# Mutating a nanobody against a DUF427 domain-containing protein

The target is a DUF427 domain-containing protein: MTLTDKIKSIFKHDIQDSASSSKMSAKAVVNGVVIAETDRYEKVEGNVYFPPESLKSDYFKTTETHTACPWKGLASYYTIDIGDGNPLVDAAWYYPEPKPAASNITGYVAFYKNKVQITA

The starting nanobody, numbered sequentially rather than by an antibody scheme: QVQLVESGGGLVQPGGSLRLSCAASGFTFSEYAMNWVRQPPGKGLEWVSDIDPDGSDTTYVDSVEGRFTIIRDNDKKMVYLQMTSLKTEDTAVYYCAKDPRPGHGGDWDHEGQGTQVTVSS

This is the structural model for those sequences.
């Protein structure tokens, strides 16, 4: 059994467990400014993933930063800028074309908790 | 090239203590947040804790707050999880995991092979 096969098995269980928790309202806040709010979200690996339509899109700028996750695929990033002169570079990530095991979070956005206040 | 090696797991009675270790290599350790995640029997992965690159900010899942402490030693490239007041629900394989970006966060792109913790009488 390869390491890749073991990782895939672990992550598939994680995805199925997260789908049942999406009924509670979630918010993302930067310096008192709500940048996303939704009553439908996914929890994956302890992160709250917001639907793309819940973002207040004027605060989000795409970047060229990408990282690879073995089971979720290639992550893309946003810089968050609320217009206060202190943009939060690469402070959010999303998977625009995730691997099949993470299809439930296609385009959903999660945030670095040291830069963005998250309640759910 | 990135390698994370967990150790220190074992069998312990409820109320007991255990310290997990994670040895890191293959990246500039002091630039990345580190995580502990766990997989209980028959369940998916559950994030446990993270620690920012300089060790000054830590977060924990509610169920372990006050009982578990994440610590890092950037000189030795080590992460630890000090577990106290262990409960049977803490039984899991524990993995150390590297955040893909500098900064404090909960995503990861690499983890080790894990170390088994079993809390049982």
């Amino acid at each position: 059994m390869t390491l890749t096969d073991k990782i895939k098995s672990i992550f598939k269980h994680d995805i199925q467990d997260s789908a049942s928790s999406s009924k509670m309202s979630a918010k993302a806040v930067v310096n008192g400014v709500v940048i996303a709010e939704t009553d439908r979200y996914e929890k994956v690996e302890g992160n709250v993933y917001f639907p793309p339509e819940s973002l207040k899109s004027d605060y989000f700028k795409t970047t060229e930063t990408h990282t690879a996750c073995p089971w979720k695929g290639l992550a893309s990033y946003y810089t968050i800028d609320i217009g206060d002169g202190n943009p939060l570079v690469d402070a959010a990530w999303y998977y625009p074309e995730p691997k099949p095991a993470a299809s439930n979070i296609t385009g959903y956005v999660a945030f670095y908790k040291n830069k963005v206040q998250i309640t759910a | 090239q990135v390698q994370l090696v967990e150790s220190g797991g074992g069998l312990v009675q409820p109320g007991g203590s255990l310290r997990l270790s994670c040895a890191a290599s293959g990246f500039t350790f002091s630039e990345y947040a580190m995580n502990w995640v766990r997989q209980p029997p028959g369940k998916g992965l559950e994030w446990v804790s993270d620690i920012d690159p300089d060790g000054s900010d830590t977060t924990y899942v509610d169920s372990v707050e006050g009982r578990f402490t994440i610590i890092r030693d950037n000189d030795k490239k080590m992460v630890y999880l000090q577990m106290t007041s262990l409960k049977t629900e803490d039984t899991a394989v524990y993995y150390c995991a590297k955040d893909p970006r500098p900064g404090h966060g909960g995503d990861w792109d690499h983890e080790g092979q894990g170390t088994q913790v079993t809390v049982s009488s």

All structures and binding outcomes here are computational predictions, and none has been measured.

## Pro100 to Asp and Arg101 to Ile

What happens when Pro100 becomes Asp and Arg101 becomes Ile in CDR3, the nanobody's third binding loop? The modelled interface deteriorates relative to the start, which remains the working design. The loop loses a rigid residue and becomes more negative, but neither version has a reliable pose, so contacts cannot explain the result.

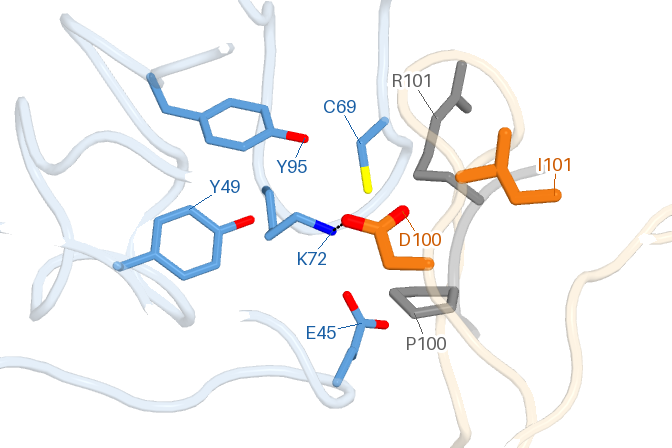
Pro100 to Asp and Arg101 to Ile near target Glu45, Cys69 and Lys72, with the old binder overlaid on the new pose (old side chains gray, new orange, target blue). Dashes in these pictures mark polar contacts in a single prediction; only those that persist from model to model count as bonds in the text.

## Asp99 to Val and His104 to Phe

Does a more hydrophobic CDR3, with Val99 and Phe104, suit the target? This pair is predicted to destabilize the complex. Both mutations remove side chains capable of hydrogen bonding, though the placement is too uncertain to identify any lost partner.

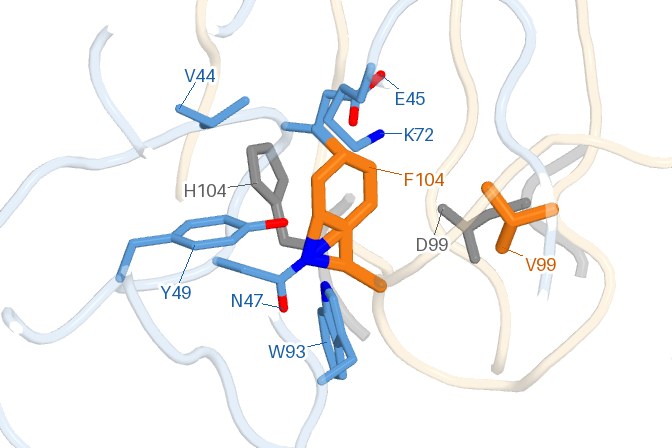
Asp99 to Val and His104 to Phe, overlaid on the mutant's pose near target Glu45, Asn47 and Trp93.

## Asp99 to Asn and Arg101 to Pro

What if Asn99 and Pro101 replace two opposite charges in the loop? The modelled interface deteriorates. Proline also restricts the backbone, but without a dependable pose the cause stays open.

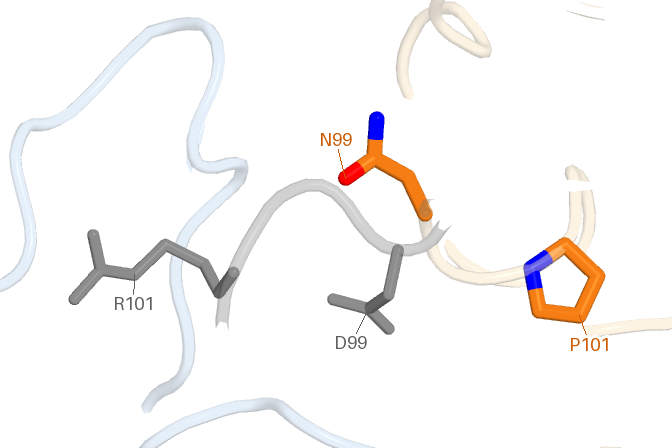
Asp99 to Asn and Arg101 to Pro, overlaid on the mutant's pose, with no target residue near enough to draw.

## Arg101 to Pro, Gly103 to Leu, Gly105 to Ile and Asp107 to Gly

How does CDR3 fare with Pro101, Leu103, Ile105 and Gly107 together? The prediction is a destabilized complex. Two charges disappear and two flexible glycines gain bulk, while the nanobody's position remains unresolved.

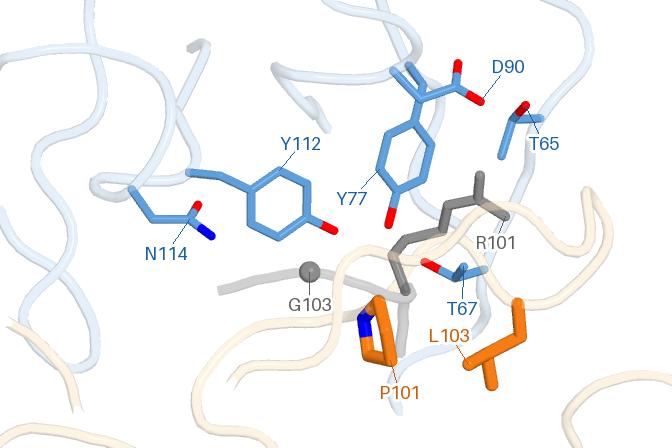
Arg101 to Pro and Gly103 to Leu near target Thr67, Tyr77, Asp90 and Tyr112.

## Asp50 to Ser

Does it matter if Asp50, at the edge of the nanobody's CDR2, becomes a small, neutral Ser? The modelled interface is essentially unchanged. Removing this charge alone yields no reliable pose, and the working design keeps Asp50.

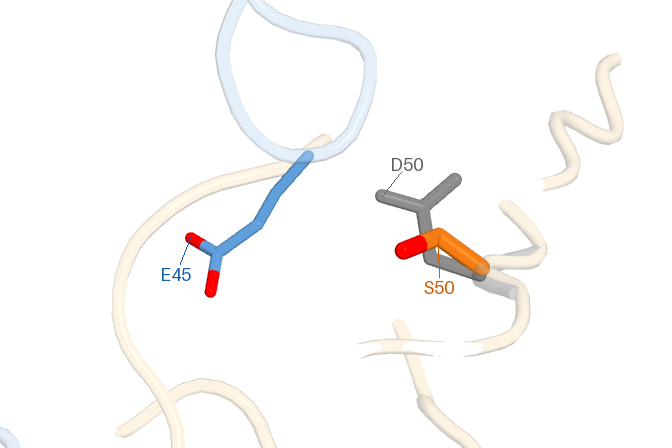
Asp50 to Ser, overlaid on the mutant's pose near target Glu45.

## Asp99 to Ile and His104 to Asn

What comes of placing a branched Ile at loop position 99 and a polar Asn at 104? These mutations are predicted to destabilize the complex. There are no trustworthy contacts to show why.

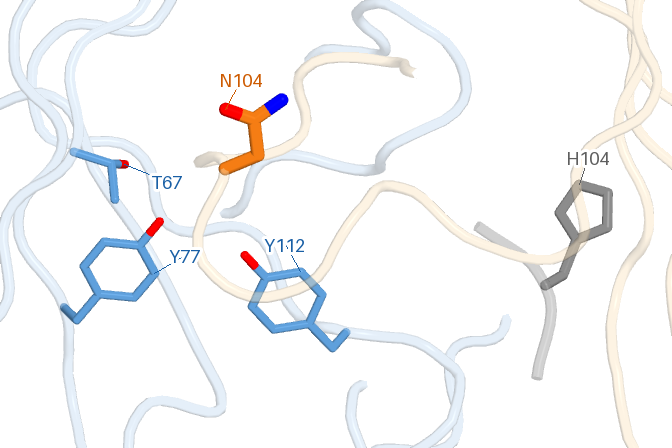
His104 to Asn, overlaid on the mutant's pose near target Thr67, Tyr77 and Tyr112.

## Asp99 to Phe, Gly105 to Ile, Asp107 to Glu and Asp109 to Pro

Is a bulkier, more constrained loop with Phe99, Ile105, Glu107 and Pro109 favored? No, the modelled interface deteriorates. The pose is still uncertain, and the four effects cannot be separated.

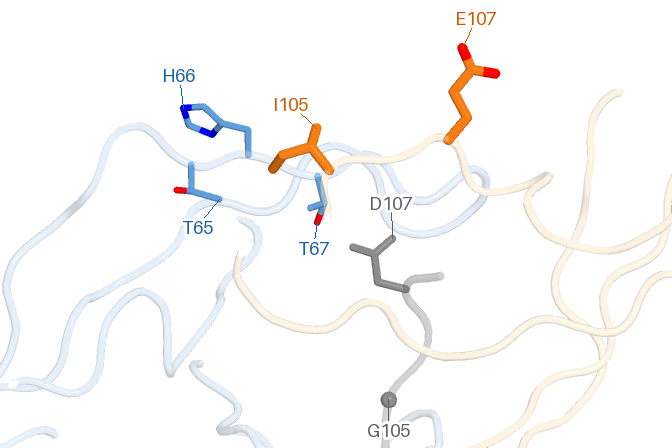
Asp107 to Glu and Gly105 to Ile, overlaid on the mutant's pose near target Thr65, His66 and Thr67.

## Asp99 to Arg and Gly103 to Thr

What about reversing a loop charge with Arg99 while adding Thr103? This mutant is expected to destabilize the complex, again without a settled pose. Varied replacements for Asp99 have now fared poorly, which hints that it is useful, but each comes with other mutations.

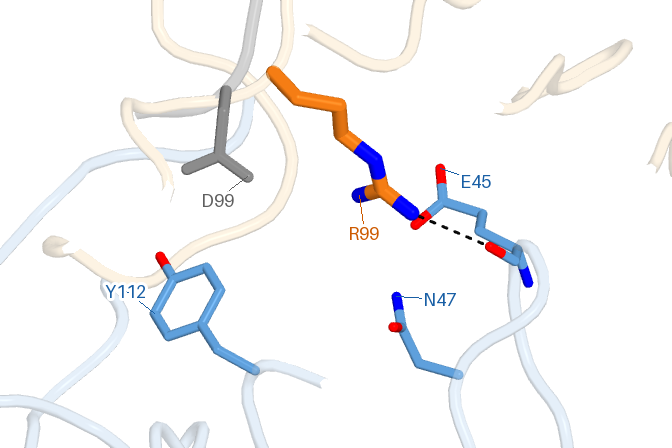
Asp99 to Arg near target Glu45, Asn47 and Tyr112.

## Asp107 to Tyr and Asp109 to Asn

Can Tyr107 and Asn109 stand in for two acids late in CDR3? With both in place, the modelled interface deteriorates. No firm contacts account for this, and the starting sequence is still the working design.

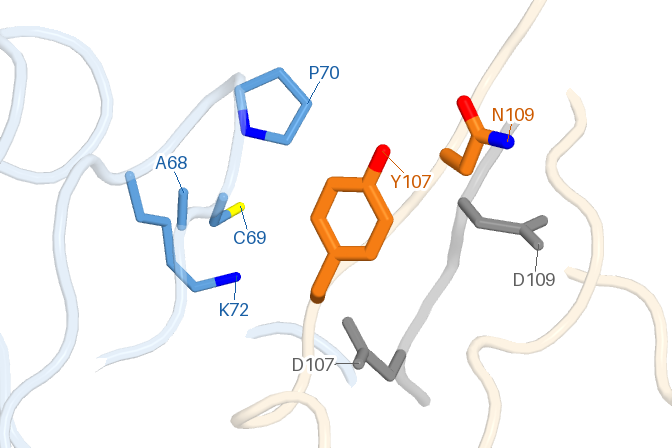
Asp107 to Tyr and Asp109 to Asn, overlaid on the mutant's pose near target Cys69, Pro70 and Lys72.

## Asp107 to Val and Trp108 to Tyr

What happens with Val at loop position 107 and Tyr at 108? The modelled interface improves, and this mutant becomes the working design.

A credible pose now emerges. Val107 rests against target Trp93, a natural match of nonpolar surfaces. Tyr108 lies against target Glu45 and hydrogen bonds to both that residue and target Trp71. These contacts plausibly help seat the loop, although neither mutation can be credited alone.

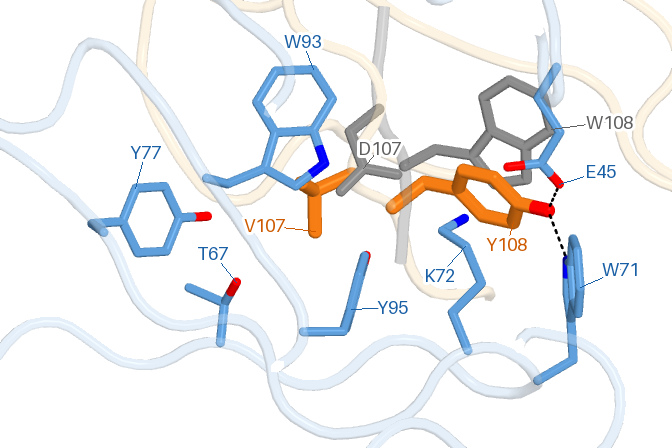
Asp107 to Val and Trp108 to Tyr near target Glu45, Trp71 and Trp93.

## Ala33 to Asp, Asp50 to Ser, Pro100 to His and Tyr108 to Trp

How do Asp33 in CDR1, Ser50, His100 and a return to Trp108 act together? They are predicted to stabilize the complex greatly, and all four enter the working design.

His100 keeps the contact that proline makes with target Thr67 and adds a hydrogen bond to the backbone of target Ala68, something proline's side chain cannot do. Trp108 gives up tyrosine's hydrogen bond to target Trp71 but keeps the one to Glu45, and its larger ring spreads over target Glu45, Cys69, Pro70 and Trp71.

Nanobody position 33 has no consistent target contact before or after. Position 50 only grazes the target, at Lys113 as Asp and at Glu45 as Ser. Elsewhere, nanobody Val107 gains contact with target Cys69, while nanobody Asp99 loses its hydrogen bond and packing with target Tyr112. The contacts point to His100 and Trp108 as likely contributors, but this mutant isolates neither.

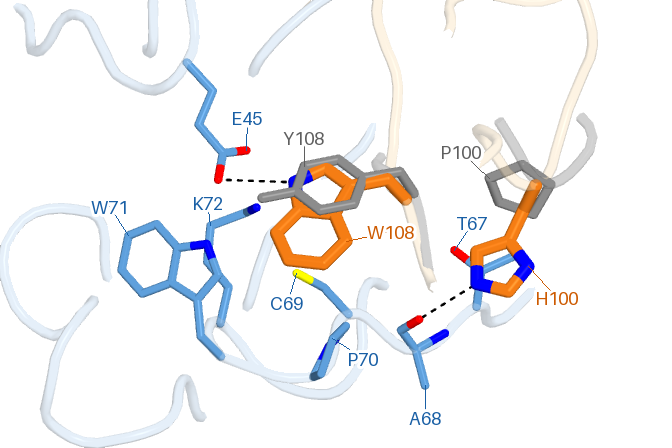
Tyr108 to Trp and Pro100 to His near target Glu45, Thr67, Ala68, Pro70 and Trp71.

## Val107 to Asp

What does restoring Asp at nanobody position 107 do in this setting? The modelled interface improves, so the working design takes Asp107.

Valine packs against target Thr67, Cys69 and Trp93. Aspartate retains the Cys69 contact and hydrogen bonds to target Thr67 and Tyr95, whose hydroxyl groups are good partners for a carboxylate. Nanobody Arg101 also gains packing against target Thr67 and hydrogen bonds to target Tyr112 and the Asp90 backbone, while nanobody Trp108 loses its packing against target Glu45.

The new polar network probably outweighs the lost packing. The earlier gain with Val107 involves a second mutation and a different background, so it never establishes a preference for valine.

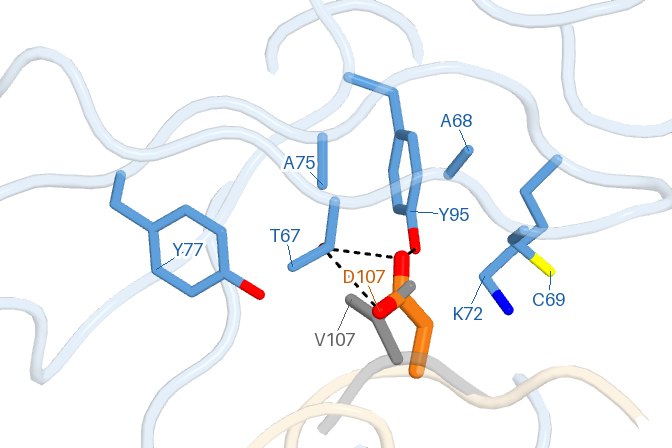
Val107 to Asp near target Thr67, Cys69 and Tyr95.

## Arg101 to Ile and Asp109 to Gly

What follows when loop residues Arg101 and Asp109 become Ile and Gly? The modelled interface deteriorates sharply, and the working design stays as it is.

Arg101 forms a salt bridge with target Asp90, hydrogen bonds to that residue's backbone and to target Tyr112, and lies along target Thr67 and Tyr77. The shorter, uncharged Ile merely brushes target Thr65 and Thr67. Gly109 loses aspartate's contact with target Pro70, and nanobody His104 stops packing against target Asn114. Losing the arginine network is the likeliest cause, even though it removes a like charge near target Lys115, but Gly109 may contribute.

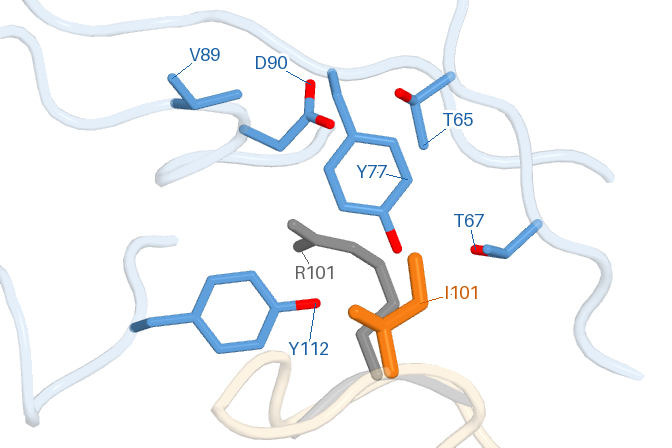
Arg101 to Ile near target Thr67, Tyr77, Asp90 and Tyr112.

## Asp107 to Trp

Does a large aromatic Trp suit nanobody position 107? This single mutation is predicted to destabilize the complex severely and is not kept. The mutant has no reliable pose. Tryptophan presumably crowds the site and cannot reproduce aspartate's hydrogen bonds to target Thr67 and Tyr95. That fits the compact valine being tolerated here while aspartate is preferred.

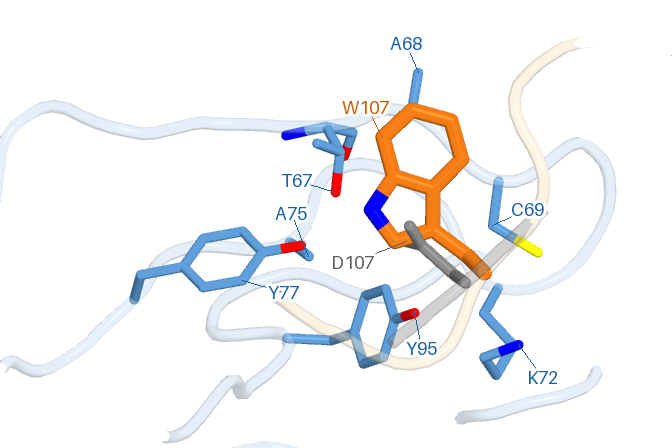
Asp107 to Trp, overlaid on the working design's pose near target Thr67, Cys69 and Tyr95.

## Gly103 to Leu and Trp108 to Phe

How does the loop respond to a larger Leu103 and a smaller Phe108? The modelled interface deteriorates greatly, and neither mutation is carried forward.

The nanobody can no longer be placed with confidence. Phenylalanine lacks the ring NH that lets Trp108 hydrogen bond to target Glu45, and offers less surface to target Cys69, Pro70 and Trp71. Gly103 lightly touches target Tyr112 and Asn114, where leucine might crowd the target or reshape the loop. Either mutation could be responsible.

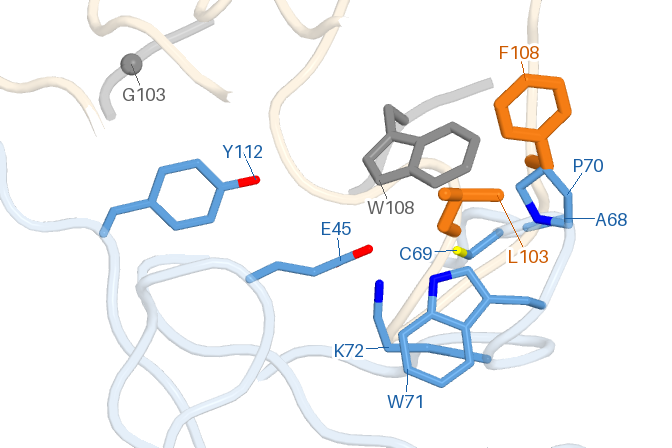
Trp108 to Phe and Gly103 to Leu, overlaid on the working design's pose near target Glu45, Pro70, Trp71 and Tyr112.

## His100 to Val

What if nanobody His100 alone becomes Val? The prediction is a strongly destabilized complex, so histidine stays. The pose becomes uncertain, and valine's side chain cannot replace the hydrogen bond to the backbone of target Ala68. Proline cannot either, which supports the inference that histidine's polar ring helps anchor the loop.

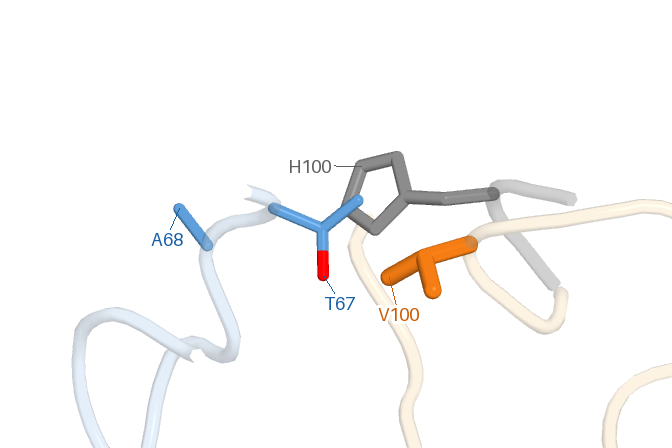
His100 to Val near target Thr67 and Ala68.

## His104 to Pro, Gly105 to Pro, Trp108 to Ser and Asp109 to Asn

What is the effect of adjacent loop prolines at 104 and 105, together with Ser108 and Asn109? The modelled interface deteriorates steeply, and the mutant is set aside.

No dependable pose remains. In the working design, His104 packs against target Lys113 and Asn114 and hydrogen bonds to both through its backbone. Prolines remove backbone NH groups and could distort this segment, while Ser108 discards a broad aromatic surface. The individual effects, including that of Asn109, are unresolved.

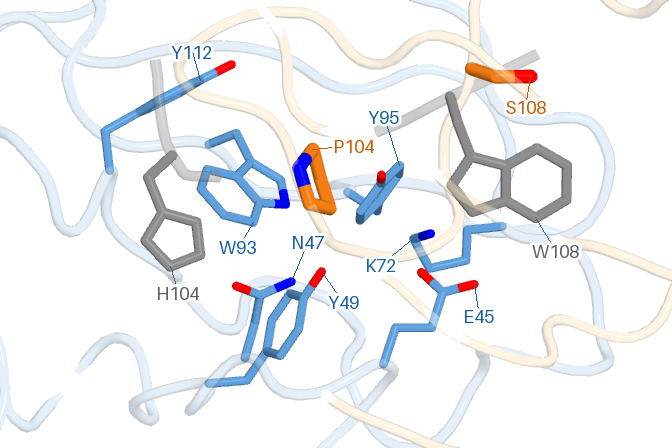
His104 to Pro and Trp108 to Ser, overlaid on the working design's pose near target Glu45, Trp93 and Tyr112.

## What this target wants from a binder

The best design overall is the working design reached with Val107 to Asp: QVQLVESGGGLVQPGGSLRLSCAASGFTFSEYDMNWVRQPPGKGLEWVSSIDPDGSDTTYVDSVEGRFTIIRDNDKKMVYLQMTSLKTEDTAVYYCAKDHRPGHGGDWDHEGQGTQVTVSS

Its modelled interface is confidently placed and greatly improved over the start. Because positions 107 and 108 return to their original residues, the net mutations are just Ala33 to Asp, Asp50 to Ser and Pro100 to His. His100 has the clearest support. Ser50 alone makes little difference to the starting design, and Asp33 is never tested alone.

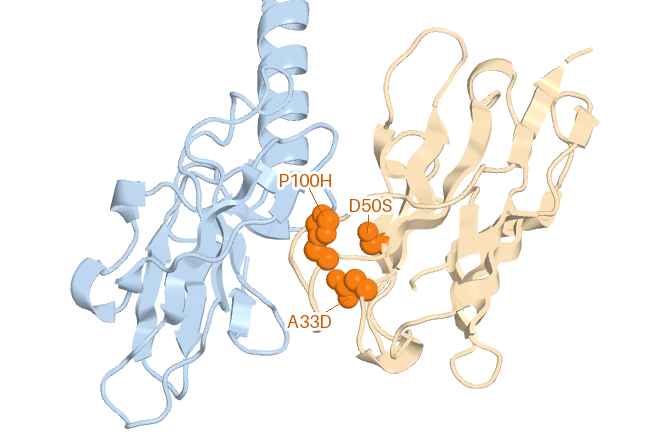
The final complex, with the target pale blue, the nanobody pale orange and the side chains that differ from the start as orange spheres.

The predictions favor an interface carried by CDR3. Single mutations support a hydrogen-bonding His100 beside the backbone of target Ala68, and a compact, acidic Asp107 facing target Thr67 and Tyr95. Contacts and combined mutations suggest a long, positive Arg101 for target Asp90, a broad Trp108 that covers target Cys69 to Trp71 while bonding to Glu45, and a backbone at 104 free to pair with target Lys113 and Asn114.

Outside the loop, nanobody Leu45, Trp47 and Thr59 rest against target Pro70, Glu45 and Gly46 respectively, and nanobody Asp57 forms a salt bridge with target Lys113, although no mutant tests these positions.

The predictions disfavor Val at 100 and Trp at 107, along with combinations that remove Arg101, shrink Trp108 to Phe or Ser, or replace the loop glycines at 103 and 105 with bulky or rigid residues.